# Side-chain swaps in a minibinder against a phosphonate ABC transporter ATP-binding protein

The target was the phosphonate ABC transporter ATP-binding protein from Enterobacterales.

Target sequence: MGTPQDVSKLSGRALNAWRSQCGMIFQDFCLVPRLDVLTNVLLGRLSQTSTLKSLFKVFPDADRARAISLLEWMNMLPHALQRAENLSGGQMQRVAICRALMQNPGILLADEPVASLDPKNTQRIMNVLREISEQGISVMVNLHSVELVREYCTRVIGVAKGKIIFDDHPTQLNQDILHRLYGDEISQLH

Starting binder sequence: MSEEEEEEEEEYRKLMRELLRRVNRRRNNNRKNEITAVIPFSDDDDDDEIIVSKSFKYFRKLL

Predicted structure:
Amino acid sequence: MGTPQDVSKLSGRALNAWRSQCGMIFQDFCLVPRLDVLTNVLLGRLSQTSTLKSLFKVFPDADRARAISLLEWMNMLPHALQRAENLSGGQMQRVAICRALMQNPGILLADEPVASLDPKNTQRIMNVLREISEQGISVMVNLHSVELVREYCTRVIGVAKGKIIFDDHPTQLNQDILHRLYGDEISQLH
Amino acid sequence: MSEEEEEEEEEYRKLMRELLRRVNRRRNNNRKNEITAVIPFSDDDDDDEIIVSKSFKYFRKLL
Repeated sequence: MGTPQDVSKLSGRALNAWRSQCGMIFQDFCLVPRLDVLTNVLLGRLSQTSTLKSLFKVFPDADRARAISLLEWMNMLPHALQRAENLSGGQMQRVAICRALMQNPGILLADEPVASLDPKNTQRIMNVLREISEQGISVMVNLHSVELVREYCTRVIGVAKGKIIFDDHPTQLNQDILHRLYGDEISQLH
Repeated sequence: MSEEEEEEEEEYRKLMRELLRRVNRRRNNNRKNEITAVIPFSDDDDDDEIIVSKSFKYFRKLL
């Protein structure tokens, strides 16, 4: 039955079906630097194939109202007409979150969302992600800090050699598992 | 695209599918309000960190 290419086609269609349910945010924010904050958030309503010309005709009043509500929630409304390139990293990430939420996702994917942020902005972004999860949106985040995982996350999936080898609550991270994750004993229990 | 590059992309695709399947199964069981960390399991190198990062970036290309 089918070649590897045929299997890849079927896998691509299944993964594409996930696309409509997922919002995504990134370490590098992926904002359009010369567009203002409000416009960047509104871009979350476009398909990935939309052109720049679509910007003039695709933003109904309901989408504008939602974008404004999200920016107000993030305390970014005063910046709505500023170019994205003039924002700090923490401000850019909050705008990127608003953009991802415009699609009403069931799952929010965050690829190292705080890796480039200072500690104060790290706390802000992780608290926002927690608030989003409390609204019924599932958040999946790529993190490297066990401290952040224990403080903010309710589930940990550990990956080794491309395979999932751990999937449990952070309280189940014992010394053997931590040693395998970080290579050395992390605490002195003696 | 070489066969090695196609195999690497399939590996990233498989990992992302499994991650999404696990998150969606928990959602369907009314286990809402979850924030799930995906962390690489380090051994003697950082290949798993690269695999996790590239799996997320592969999904980014699909969006």

All structures and binding effects described here were predicted by computation, and none was measured.

## The loops and helix ends

In trial 1, F41L+S42G+R60Y+L63Q left predicted binding about level with the starting design, which remained the current lead. Binder L41 kept the backbone hydrogen bond to target V159 and, like phenylalanine, lay against target I165 and L181. The other swaps gave up a backbone hydrogen bond to target L181, a salt bridge to target D28 and most contacts at the binder's C-terminus. Those interactions may have been dispensable, or their loss offset.

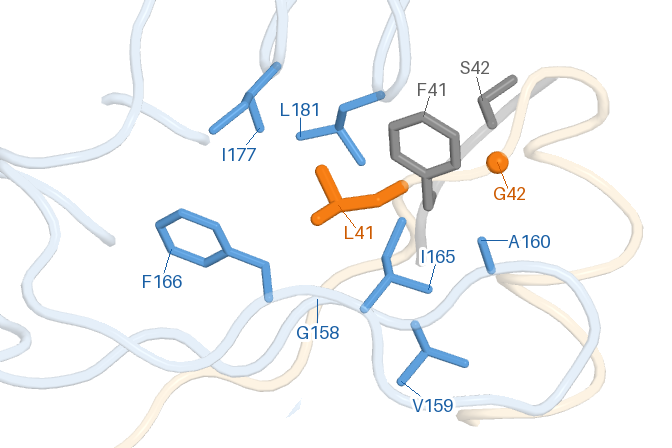
F41L and S42G near target V159, I165, F166 and L181, with old side chains gray, new ones orange and target residues blue. The close-ups each come from a single predicted structure, whose polar contacts are dashed; only those that persist from model to model count as bonds in the text.

In trial 2, the L15I+E34R+Y58F+L62K variant had poorer predicted binding than the current lead. Binder E34 had paired with the backbone of target V139 and formed a salt bridge with target R155. Arginine did neither, plausibly because it faced a like charge. Binder I15 also lost leucine's contact with target V159, so the charge reversal was not the only suspect.

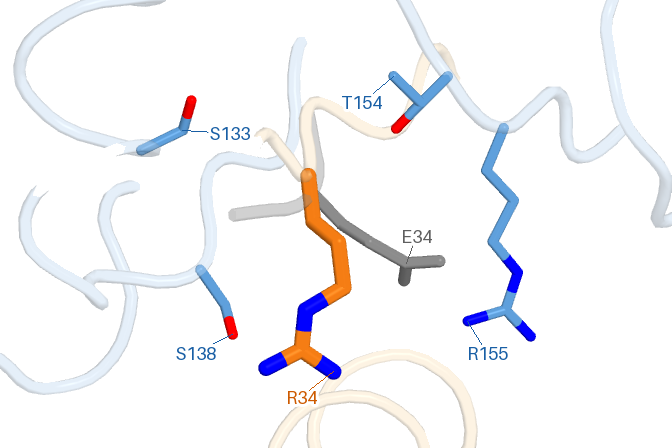
E34R beside target S133, S138, T154 and R155.

## Helix 1 and the strand

Applying R22I+P40M in trial 3 sent predicted binding far below the current lead. Binder R22 had made a salt bridge with target D167 and a backbone hydrogen bond to target R155, whereas isoleucine only rested against target R155 and I157. Binder M40 touched target V159 instead of H144. Losing the charge pair was a likely cost, though removing proline could also have altered the end of the strand.

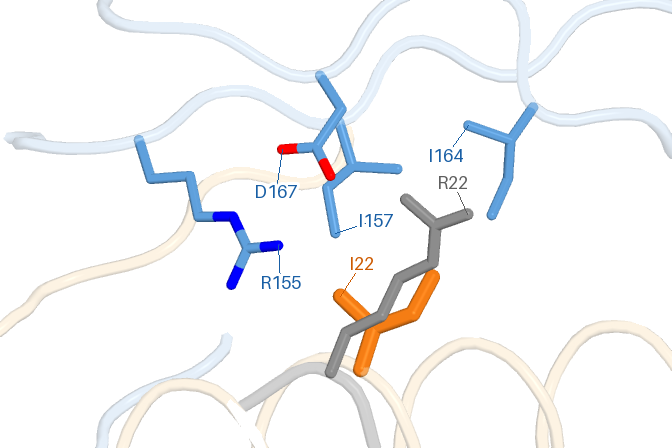
R22I among target R155, I157, I164 and D167.

Trial 4 compared R22K+N33S with the current lead, and the prediction came back about equal, so neither swap was kept. Binder K22 preserved the salt bridge to target D167 and the backbone hydrogen bond to target R155. Alongside the isoleucine result, this suggested that a long, positive side chain suited the position. Binder S33 traded contact with target E134 for a hydrogen bond to the backbone of target G136.

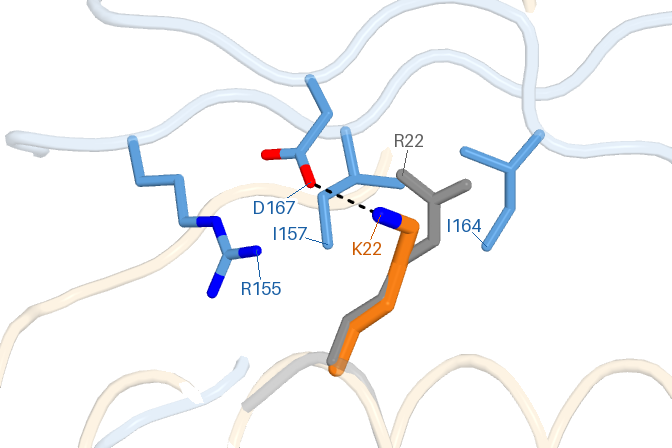
R22K with target R155, I157, I164 and D167.

For trial 5, the model estimated that R27T+I39L+F41Y+S42A diminished binding relative to the current lead. The shorter binder T27 still hydrogen-bonded to target S138 but no longer reached target G106 or I107. Binder L39 and Y41 kept their backbone pairing, yet lost packing against target L181 and I165, respectively. Several small losses may have added up.

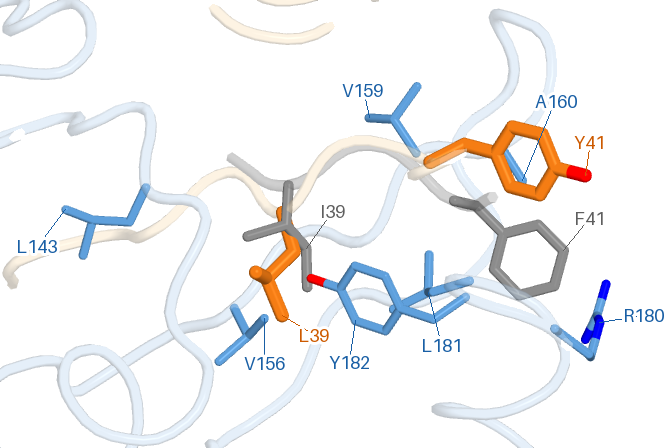
I39L and F41Y near target V156, V159, A160 and L181.

## The strand and helix 2

Trial 6 set I35N+V38S+D48Y+R60I against the current lead: predicted binding was far weaker. The variant could not be placed reliably, leaving only the old contacts as evidence. Binder I35 had sat among target L129, V139, V141 and C153, and binder V38 against target M140, so polar replacements probably suited these hydrophobic sites poorly. Binder D48's hydrogen bonds to the backbone of target K161 and G162 were also at risk.

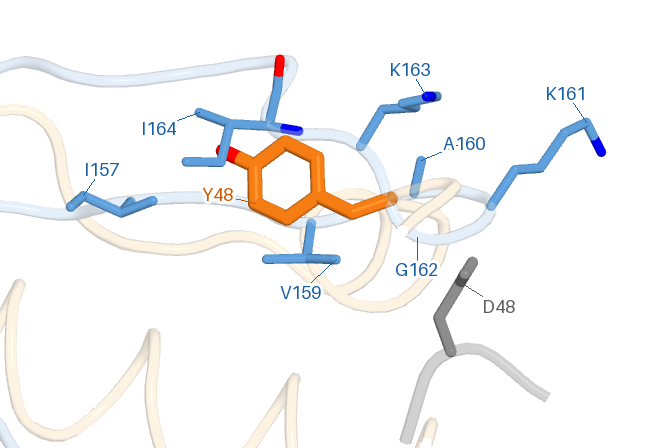
D48Y near target A160, K161 and G162, with the variant laid onto the earlier design's pose.

In trial 7, I35F+F41L+V52I+S53H made the predicted interaction stronger than the current lead's, and all four swaps were carried forward. Binder F35 retained isoleucine's contacts and added target M126, R130 and Y152, suggesting that the ring filled the hydrophobic pocket more completely. Binder I52 added contact with target N142, and binder H53 hydrogen-bonded to target D111, which lost its salt bridge to binder K57. Binder L41 stayed paired with target V159. No swap was isolated, so the gain belonged to the set.

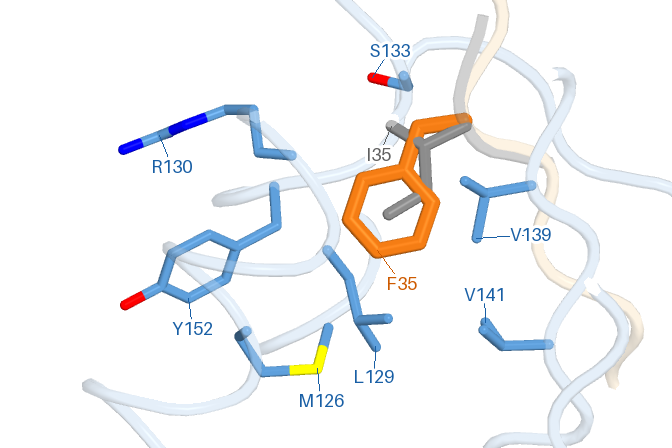
I35F among target M126, L129, R130, V139, V141 and Y152.

## The helix faces

In trial 8, the L19H+R26K+D48N+F56I variant was predicted to be severely impaired compared with this new lead, and no dependable bound arrangement emerged. Binder L19 had nestled against target M140, I157 and I164, a greasy patch that histidine would probably fit poorly. Binder F56 had covered target A110, D111, M140 and N142, perhaps too broad a surface for isoleucine. The two milder-looking swaps could not be ruled out.

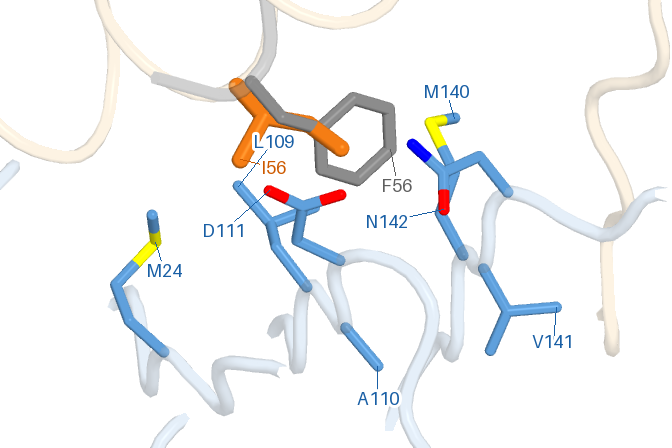
F56I beside target A110, D111, M140 and N142.

With V23R+I51V applied to the current lead in trial 9, computed binding fell sharply. Binder R23 still touched target I107, but nearby binder R26 and R27 lost contact with target R155 and G106, respectively. A bulky cation among these arginines may have crowded or repelled them. The shorter binder V51 only grazed target G162.

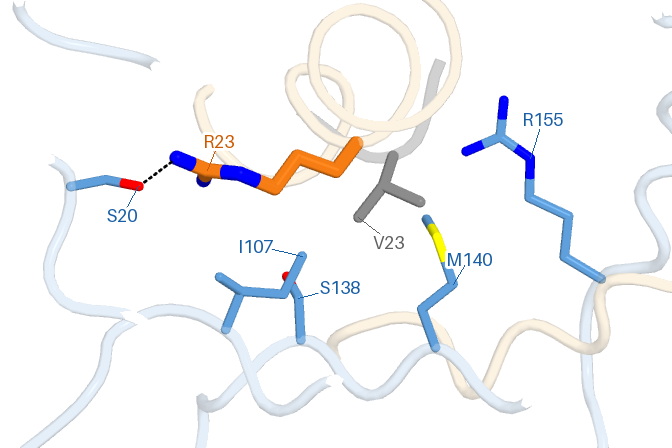
V23R near target I107, S138, M140 and R155.

Trial 10 compared V23Q+R26Y with the current lead, and the prediction came back worse. Binder Q23 gained hydrogen bonds to target S138, R155 and the V139 backbone, while binder Y26 lay against target R155 without the former charge repulsion. However, binder R22 lost its hydrogen bond to target R155, and binder R27 lost those to target G106 and S138. As with arginine, a longer polar residue at binder position 23 seemed to disturb its neighbours.

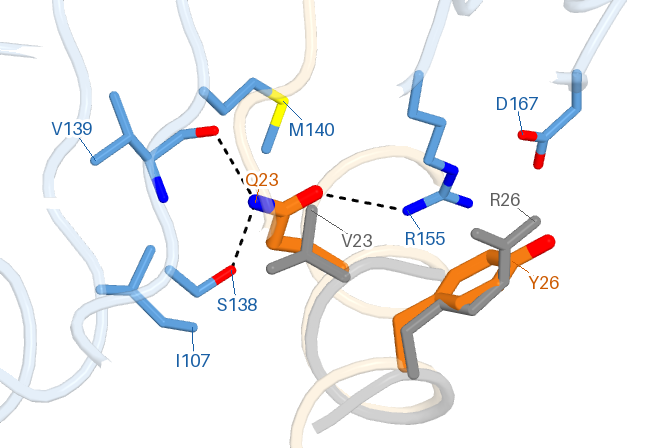
V23Q and R26Y with target I107, S138, V139, M140 and R155.

## The strand, its loop and their neighbours

For trial 11, the model estimated that L41P+L63Y reduced binding relative to the current lead. Binder P41 lost the backbone hydrogen bond to target V159, consistent with proline having no amide hydrogen to donate. It also exchanged packing against target G158, I165, F166 and L173 for contact with target A160. Binder Y63 moved from target R19 to target C22 and M24, so it too may have contributed.

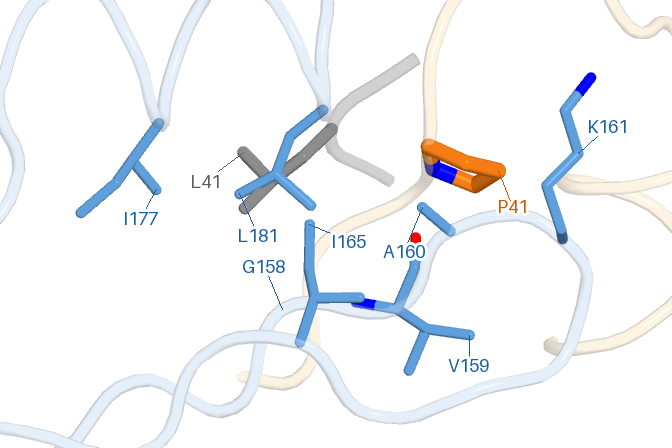
L41P near target G158, V159, A160 and I165.

Trial 12 put E18V+F35A+T36E+V38F against the current lead: modelled binding was much weaker, with no trustworthy placement on the target. Alanine presumably emptied the pocket that binder F35 had filled. Glutamate brought a charge where binder T36 had touched target M140, R155 and I157, and phenylalanine may have been too large for the site of binder V38. As in trial 6, binder positions 35 and 38 changed together and could not be judged separately.

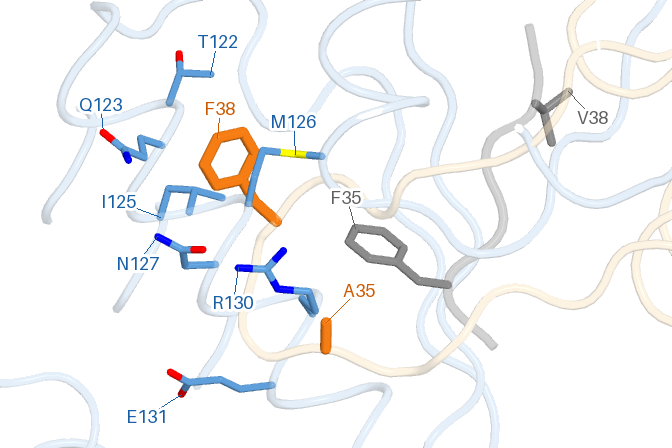
F35A and V38F, with the variant laid onto the earlier design's pose and target I125, M126, N127 and R130 drawn.

In trial 13, L15R+Y58A made the predicted interaction far weaker than the current lead's. Binder L15 had leaned on target V159 and I164, whereas arginine merely brushed target G162. Binder R27 also lost its hold on target I107 and S138. Binder position 58 had no consistent target contact before or after, which pointed toward the lost leucine, although alanine could have affected the binder's own fold.

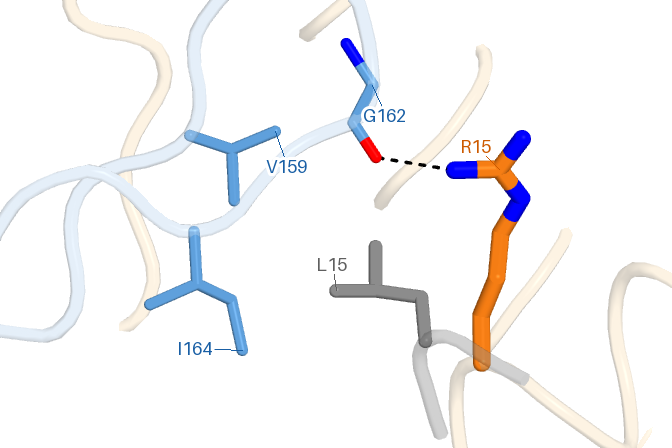
L15R beside target V159, G162 and I164.

In trial 14, the L15V+I39L+L41Q+K57Q variant was predicted to bind less well than the current lead. Binder V15 fell short of target V159 and I164, echoing the isoleucine and arginine variants. Binder Q41 kept its backbone pairing but lost the hydrophobic contacts with target I165, F166 and L173. New contacts, from binder L39 to target H144 and V149 and from binder Q57 to target D111, apparently did not compensate.

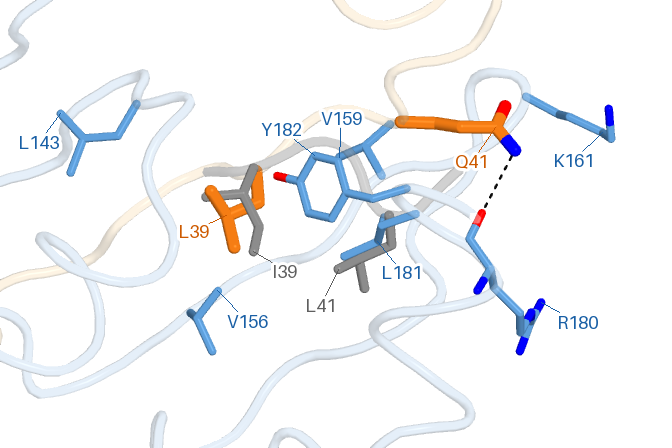
I39L and L41Q near target V156, V159, R180 and L181.

Applying S42G+R60G in trial 15 raised predicted binding above the current lead, and both swaps were kept. The direct contacts did not explain this: binder position 42 hardly touched the target either way, and binder G60 lost most of arginine's contact with target F26. Elsewhere, binder F56 gained target L109 and binder F59 gained target L15 and R19, so the glycines may have let helix 2 settle differently.

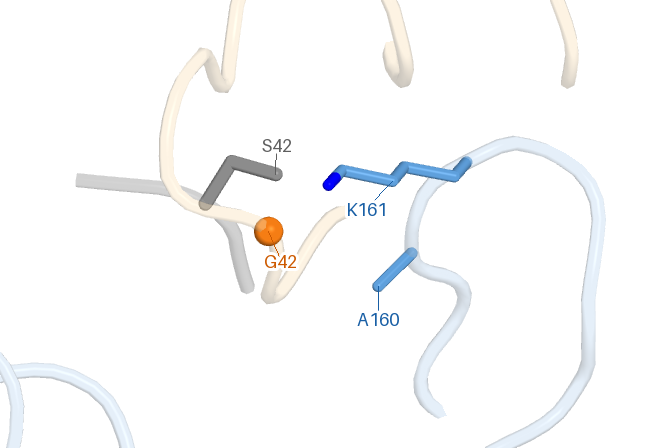
S42G next to target A160 and K161.

## The interface as a whole

The best design came from trial 15 and carried I35F+F41L+S42G+V52I+S53H+R60G. It was predicted to bind far better than the start, with a confidently modelled interface.

Final binder sequence: MSEEEEEEEEEYRKLMRELLRRVNRRRNNNRKNEFTAVIPLGDDDDDDEIIIHKSFKYFGKLL

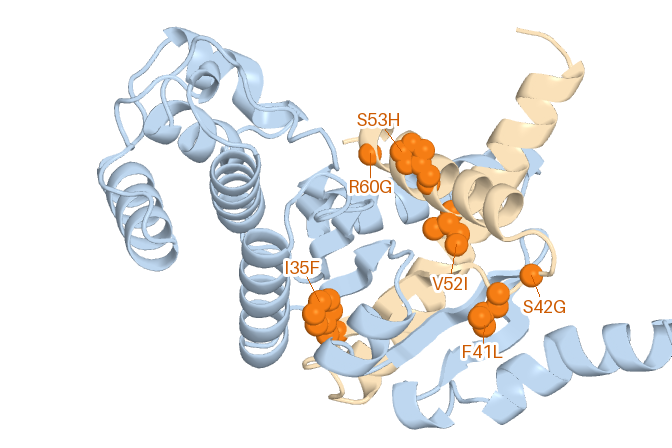
The whole final complex, with the target pale blue, the binder pale orange and side chains that differ from the start as orange spheres.

The predictions favored a binder whose residues 34 to 41 paired, backbone to backbone, with target V139 to L143 on one side and T154 to V159 on the other. Along that stretch, they favored a large hydrophobe at 35, with phenylalanine in the best design, compact side chains at 36 and 38, and leucine or phenylalanine at 41. Binder E34 supplied a countercharge for target R155.

On the binder's helices, they favored leucine at 15 and 19 against the target's hydrophobic strands, arginine or lysine at 22 for target D167, a small nonpolar residue at 23, arginine at 27 and phenylalanine at 56. Binder I52 and H53 belonged to an improving set, and positions 42 and 60 needed no side chain.

The predictions disfavored binder variants with polar or tiny residues at 35, proline at 41, a positive charge at 34, long polar residues at 23, or replacements for L15. Because every trial combined swaps, each of these single-position preferences remained an inference.